User: The target is an HTH cro/C1-type domain-containing protein from Sphingobacterium.

Target sequence: MKEPIGIVIKDSIRQSGMTQEDFANDMGMTLRNLANLFGKEHIPMEQLARASKIMKRDFITEYVEWLHEKTPEIKEYENFLHKENLGYDQNYRIDGDGEKPELISIALNVKGSMESVSANLSELISVVKREAENRGFKLA

Starting minibinder sequence: SMPKYSKTEKKYLYNYIKLRKAKTIKEAKKYNKKLKKIIKKLPKEQQDLKAAATEIAYGRTILRLLQ

Modelled complex:
Amino acid sequence: MKEPIGIVIKDSIRQSGMTQEDFANDMGMTLRNLANLFGKEHIPMEQLARASKIMKRDFITEYVEWLHEKTPEIKEYENFLHKENLGYDQNYRIDGDGEKPELISIALNVKGSMESVSANLSELISVVKREAENRGFKLA
Amino acid sequence: SMPKYSKTEKKYLYNYIKLRKAKTIKEAKKYNKKLKKIIKKLPKEQQDLKAAATEIAYGRTILRLLQ
Repeated sequence: MKEPIGIVIKDSIRQSGMTQEDFANDMGMTLRNLANLFGKEHIPMEQLARASKIMKRDFITEYVEWLHEKTPEIKEYENFLHKENLGYDQNYRIDGDGEKPELISIALNVKGSMESVSANLSELISVVKREAENRGFKLA
Repeated sequence: SMPKYSKTEKKYLYNYIKLRKAKTIKEAKKYNKKLKKIIKKLPKEQQDLKAAATEIAYGRTILRLLQ
């Protein structure tokens, strides 16, 4: 079971040999604010990133793993976004607010006998077209 | 094939990708701010998960850029 991130940070400081006063100074906070931080389950990402740099330990990944344990739907949604990024990134249309993505083109060469290619070409094209469209690619 | 996503959802996906690929902390802050505004325009049932995913992507991006 993962520990709340404030406790993880507190234990890391203790194990490192750095004093809490030195850590608070490096973070730009008072000792009182640092003591409050140790009791938190949620810490702003900019503070976590700074703490991670100071302690040379990836507290953001540890926090995210705690979030995934508490709320598995977050991990499932991140996985969904990863899959959509792979398919959608190259075909995203920008209306009114955005930046156009840089697109690339790829070409594939296949070899087969005249008979095999002729018999299968139409179905092969249909499969490639379907998979490309499912992933958000355009066929040129 | 017809688009699966609303215009606002497409803006979310695009800016989420840009956040993850940001090359500077200034860019990361820009896309994080855009994503927060876009999320407020989405149906409320979508907001919590997208906010969490955005926060995670922002934190990972900031840490990557500091190292």

All structures and changes in binding discussed here are computed predictions, not laboratory measurements.

What does L49Y, in the binder's third helix, do in the first trial?

Reply: Predicted affinity decreases sharply. The binder's Leu49 lies against the target's Glu73, Ile74 and Tyr77, whereas tyrosine keeps only Tyr77. The binder also shifts, and its Lys50 loses a hydrogen bond to that same Tyr77. The ring probably fits poorly where the branched leucine sits. The starting design remains the parent, the best design so far, on which each new mutation is made.

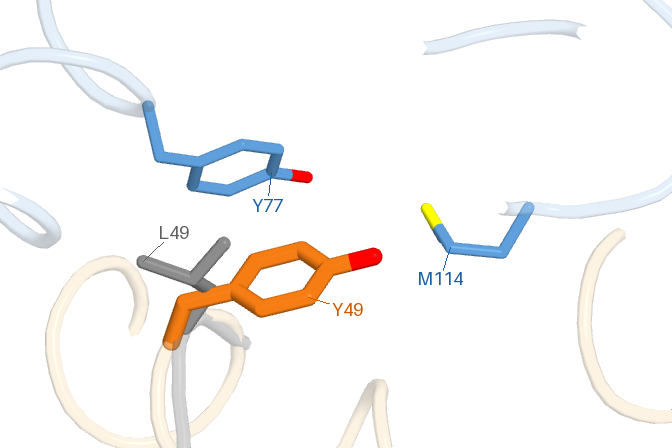
L49Y near target Tyr77 and Met114, with the old binder laid onto the new pose, the old side chain in gray, the new one in orange and target residues in blue. The close-ups each come from a single predicted structure, whose polar contacts are dashed; the text follows the consensus of the predictions, so the two can differ.

User: What about S1P at the N-terminus together with I56L in helix 3?

Reply: The pair comes out far behind in the prediction. In the parent, Ser1 has no stable contact, while Ile56 nestles against the target's Val64, Leu67 and Glu78. The mutant cannot be placed reliably, so its contacts are unknown. Losing isoleucine's shape at this largely nonpolar site is a plausible cause, but the trial does not separate the two mutations.

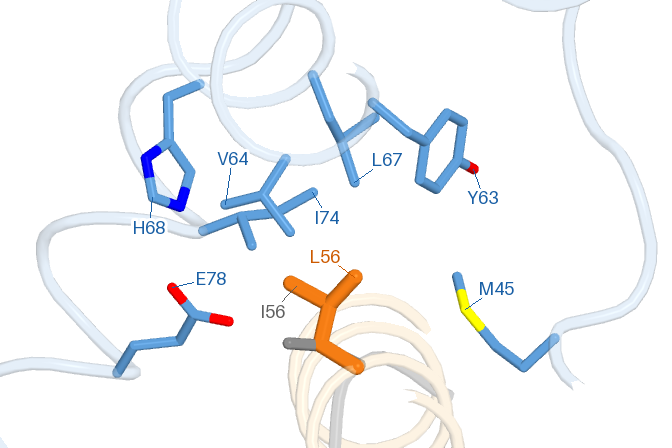
I56L among target Met45, Tyr63, Val64, Leu67, His68, Ile74 and Glu78.

User: And S1I combined with Y16K in helix 1?

Reply: This is expected to reduce affinity greatly. Binder position 1 stays out of the interface. Tyr16 rests on the target's Leu81, but lysine only grazes Leu81 and Asn85. The binder also loses contacts with target Asn85, Asp89 and Leu67 through other residues, and new polar links to Glu46 and Thr61 do not compensate. The missing aromatic surface may be responsible, though S1I could contribute.

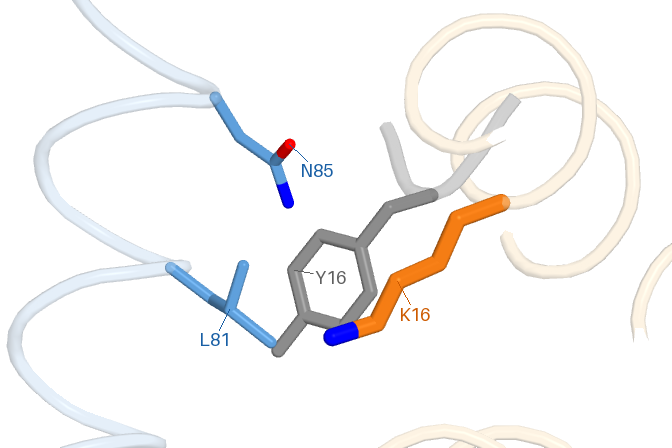
Y16K beside target Leu81 and Asn85.

User: How does K29R in helix 2 fare?

Reply: Predicted affinity is essentially unchanged. The binder's Lys29 hardly reaches the target's Glu46, and arginine forms a salt bridge with it. Charge pairs must compete with water, which may be why this one brings no clear benefit. The mutation is not kept.

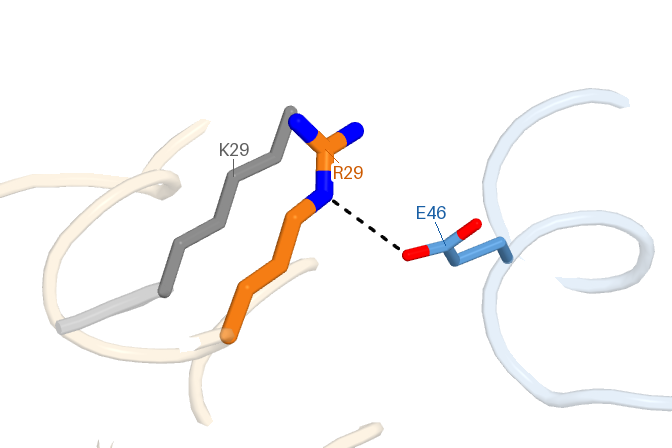
K29R next to target Glu46.

User: What happens with L49K?

Reply: It falls far behind the parent in the prediction. Like tyrosine, lysine retains the target's Tyr77 but gives up Glu73 and Ile74, even though its charge could complement the glutamate. That suggests leucine's compact nonpolar shape matters more here than a possible charge pair.

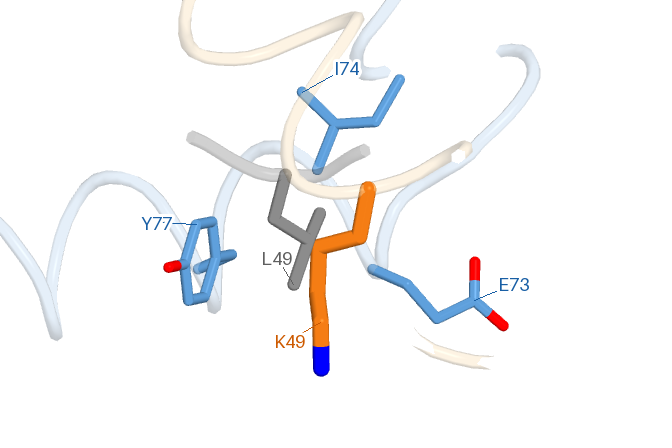
L49K with target Glu73, Ile74 and Tyr77.

User: What does L63Y, near the end of helix 3, do?

Reply: It comes out level in the prediction. Tyrosine meets the same target residues as leucine: Ser52, Asp58 and Ile60. The site seems to have room for a ring without rewarding it, so the parent stays as it is.

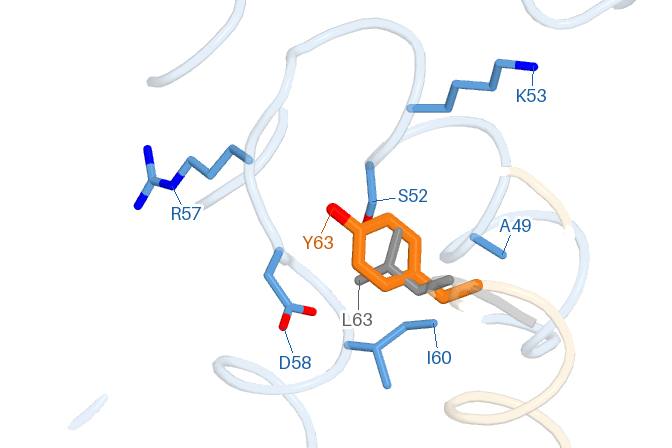
L63Y among target Ala49, Ser52, Lys53, Arg57, Asp58 and Ile60.

User: And K11R in helix 1?

Reply: No real change in affinity is expected. The binder's Lys11 only brushes the target's Asp95 and Asp97, and arginine finds no lasting partner. Binder Leu66 also comes away from target Ala49. These contacts appear to matter little, and Lys11 stays.

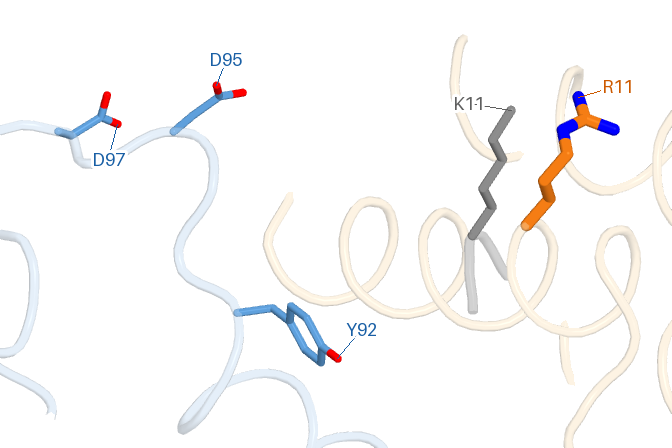
K11R near target Tyr92, Asp95 and Asp97.

User: What is the result of R60V in helix 3?

Reply: Predicted affinity decreases. The binder's Arg60 makes light contact with the target's Ile60, Val64 and Glu78, while the short valine just reaches Ile60. Binder Leu66 again leaves target Ala49, but that also happens with the neutral K11R. Losing reach and positive charge near Glu78 is the likelier explanation.

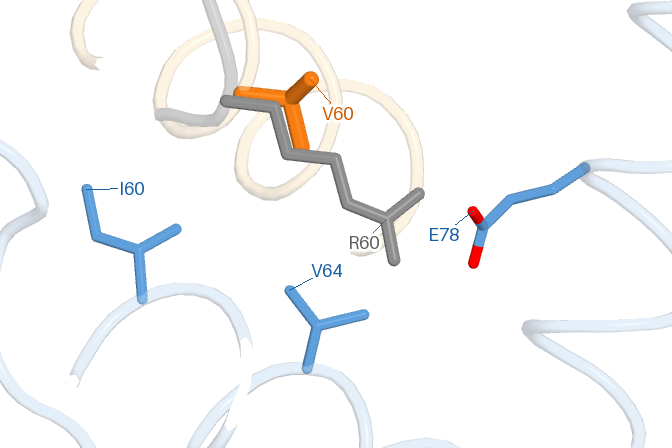
R60V with target Ile60, Val64 and Glu78.

User: How about L63I?

Reply: This mutation comes out ahead in the prediction and joins the parent. Isoleucine keeps leucine's contacts with the target's Asp58 and Ile60 but drops Ser52, and binder Leu66 loses target Ala49. The contacts do not explain the gain. Branching close to the backbone, which both leucine and tyrosine lack, might suit the site.

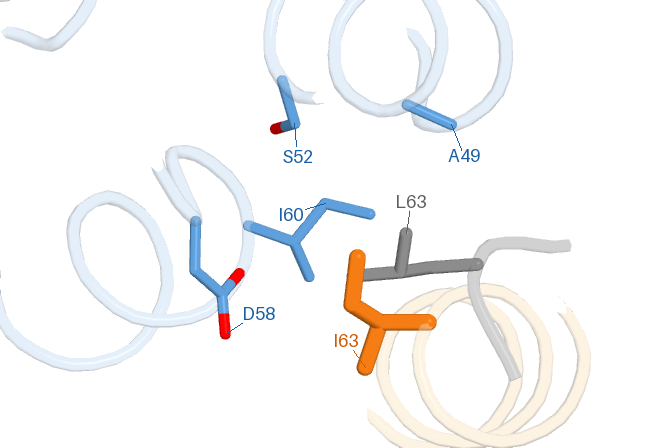
L63I beside target Ala49, Ser52, Asp58 and Ile60.

User: On that parent, what does M2L in the N-terminal loop do?

Reply: Predicted affinity holds steady. The binder's Met2 has no regular partner, whereas leucine touches the target's Asn91, and binder Tyr14 picks up target Tyr88 and Glu99. All three lie in target loops, where added contact may be worth little. The mutation is not carried forward.

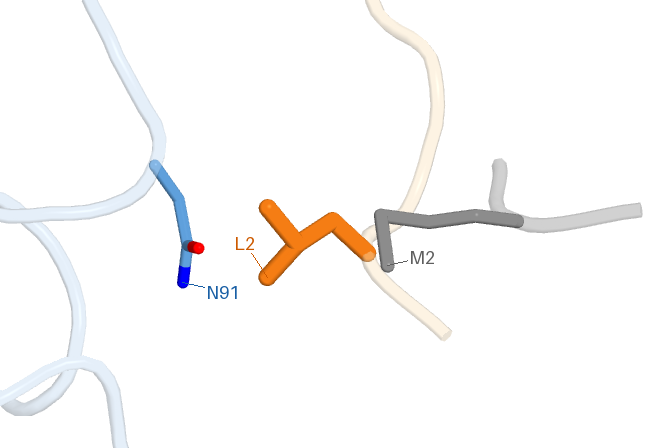
M2L near target Asn91, with the old binder laid onto the new pose.

User: And K50R in helix 3?

Reply: It is expected to reduce affinity substantially. Both lysine and arginine lie against the target's Tyr77 and hydrogen-bond to it, so the local contacts do not account for the loss. The binder does move, perhaps to accommodate arginine's broader tip. Keeping the charge is evidently not enough in this prediction.

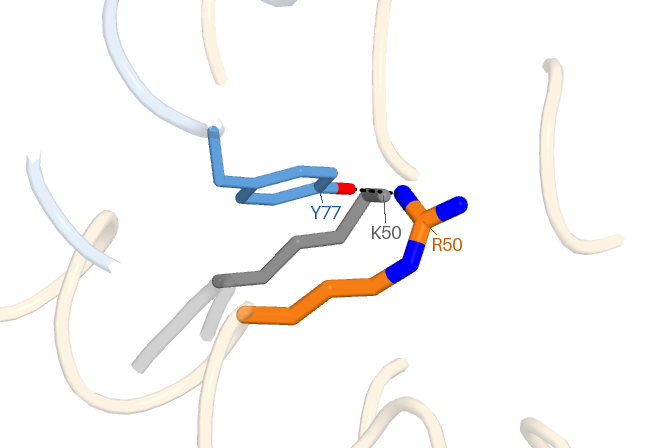
K50R beside target Tyr77.

User: What comes of L13F in helix 1?

Reply: Predicted affinity increases. The binder's Leu13 only skims the target's Leu81, while phenylalanine settles against it as the binder adjusts its position. The larger nonpolar side chain probably closes a gap between the two helices. The parent now carries L13F and L63I.

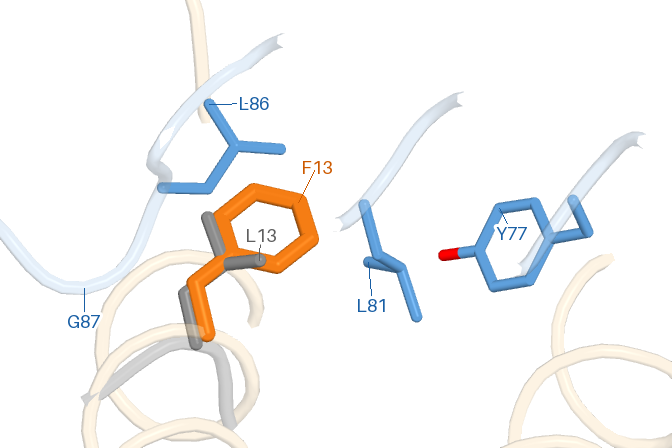
L13F among target Tyr77, Leu81, Leu86 and Gly87.

User: How does L49E compare with that parent?

Reply: It comes out far behind in the prediction. Glutamate keeps the target's Tyr77 but loses Glu73 and Ile74, the binder shifts, and its Ile63 parts from target Asp58. Repulsion from Glu73 could add to the cost, but tyrosine and lysine lose the same two contacts at position 49. The common cause is more likely the loss of leucine's fit.

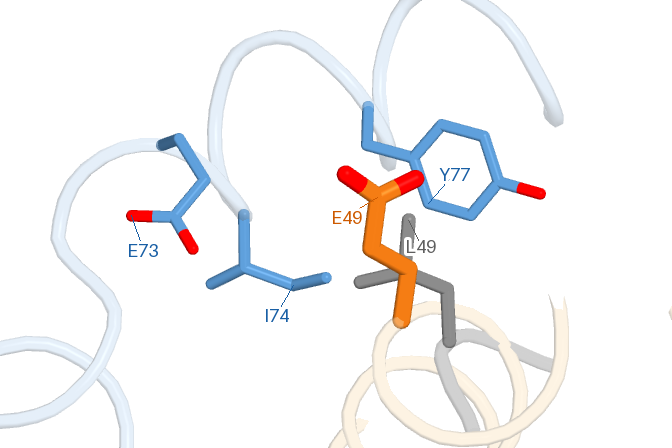
L49E with target Glu73, Ile74 and Tyr77.

User: What about Y14H in helix 1?

Reply: Affinity is predicted to stay about the same. In this parent, Tyr14 makes only a glancing contact with the target's Tyr92, and histidine does likewise. With so little contact, the choice between these rings seems unimportant. Tyr14 is retained.

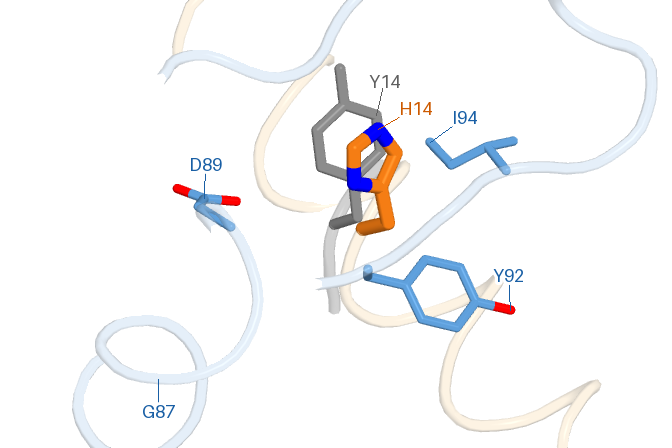
Y14H near target Gly87, Asp89, Tyr92 and Ile94.

User: And K21R, further along that helix?

Reply: The prediction puts it level with the parent, so it is not kept. The binder's Lys21 has no persistent contact in this parent. Arginine makes a salt bridge to the target's Asp89, and the binder repositions. As with K29R, an additional charge pair does not by itself raise predicted affinity.

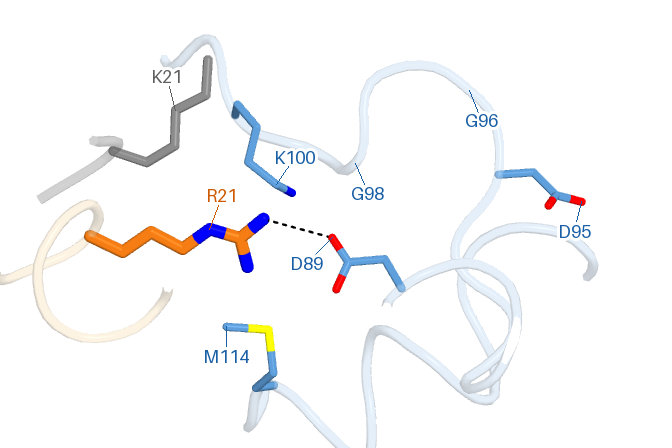
K21R with target Asp89, Asp95, Gly96, Gly98, Lys100 and Met114.

User: What does Y58L in helix 3 do?

Reply: It is expected to reduce affinity. The binder's Tyr58 lies against the target's Met45 and Glu46 and hydrogen-bonds to the latter. Leucine holds only Met45. Binder Lys29 takes up Glu46 in a salt bridge, but apparently cannot replace a side chain that offers both a broad surface and a hydrogen bond.

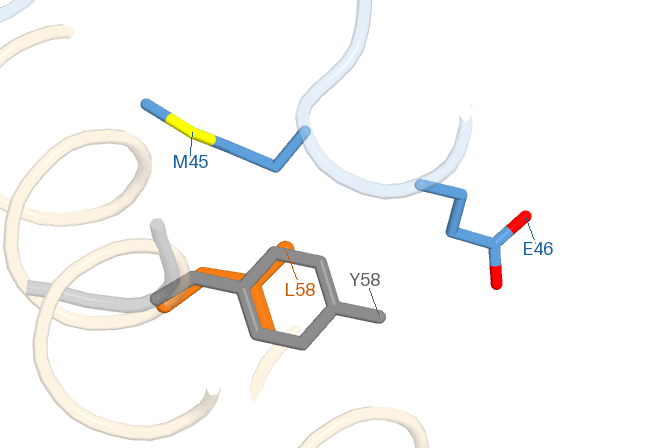
Y58L beside target Met45 and Glu46.

User: How does the neighbouring G59F turn out?

Reply: Predicted affinity decreases steeply. The binder's Gly59 sits just within reach of the target's Met45 and Ile60. Phenylalanine engages both, plus Leu48, Tyr63 and Val64, but the binder is displaced: its Leu49, Ala52 and Glu55 lose target Glu73, Ile74 and Met45, respectively. New contacts with target Phe80 and Glu46 do not offset this. The ring probably acts as a wedge, unseating the earlier part of helix 3.

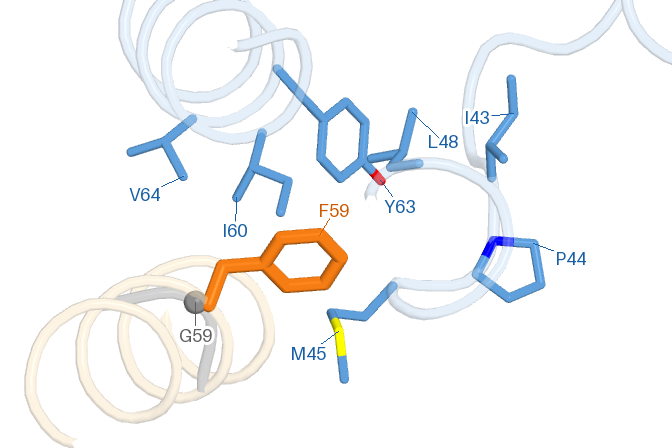
G59F among target Ile43, Pro44, Met45, Leu48, Ile60, Tyr63 and Val64, with the old binder laid onto the new pose.

User: What about I17E in helix 1 together with N32R in helix 2?

Reply: The pair is expected to enhance affinity, and both mutations enter the parent. The binder's Ile17 touches the target's Ile94, while Glu17 has no stable partner. Position 32 goes from no regular contact to a salt bridge with target Glu46.

The binder also moves, so that its Phe13, Tyr16 and Ile62 gain target Phe80, His82 and Met45, respectively, while its Glu55 loses Met45 and its Ile63 loses Asp58. The gain could come from the salt bridge, the new seating or both, and neither mutation can be credited alone.

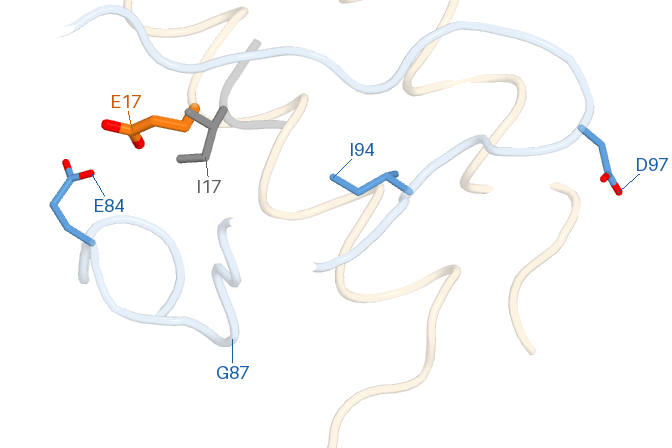
I17E near target Glu84, Gly87, Ile94 and Asp97.

User: Which design is best overall?

Reply: The one carrying L13F, I17E, N32R and L63I. It comes out far ahead of the starting design in the prediction, and its interface is modelled with confidence.

Final sequence: SMPKYSKTEKKYFYNYEKLRKAKTIKEAKKYRKKLKKIIKKLPKEQQDLKAAATEIAYGRTIIRLLQ

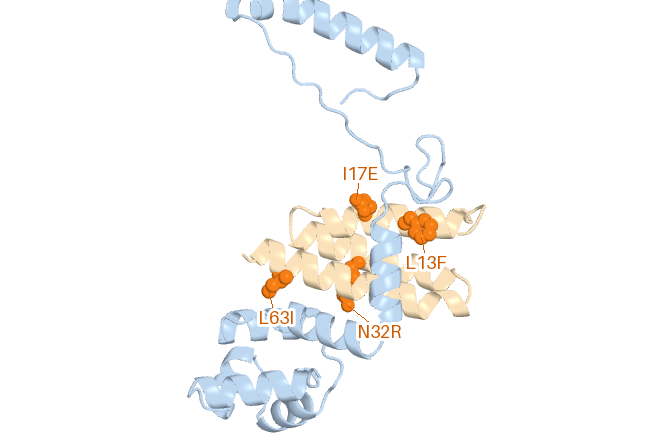
The final complex, with the target in pale blue, the binder in pale orange and side chains that differ from the start as orange spheres.

User: What does this target want from a binder?

Reply: The predictions favor a closely fitted helix 3. Leu49 is preferred against target Glu73, Ile74 and Tyr77, with Lys50 hydrogen-bonded to Tyr77. Ile56 lies on target Val64, Leu67 and Glu78, though the evidence for keeping it comes from a double mutation. Further along, the predictions favor tyrosine at 58 for target Met45 and Glu46, glycine over a bulky ring at 59, the long, positive Arg60 near target Glu78, and isoleucine at 63 against target Ile60.

On helix 1, they favor aromatic side chains around target Leu81: Phe13 and probably Tyr16. Arg32, paired with target Glu46, is favored in combination with Glu17.

They argue against aromatic or charged replacements at binder position 49, arginine at 50, bulk at 59, and shorter nonpolar side chains at 58 and 60. Extra loop contacts and the salt bridges from positions 21 and 29 make little difference. Added contact appears to help predicted affinity only when helix 3 stays well seated.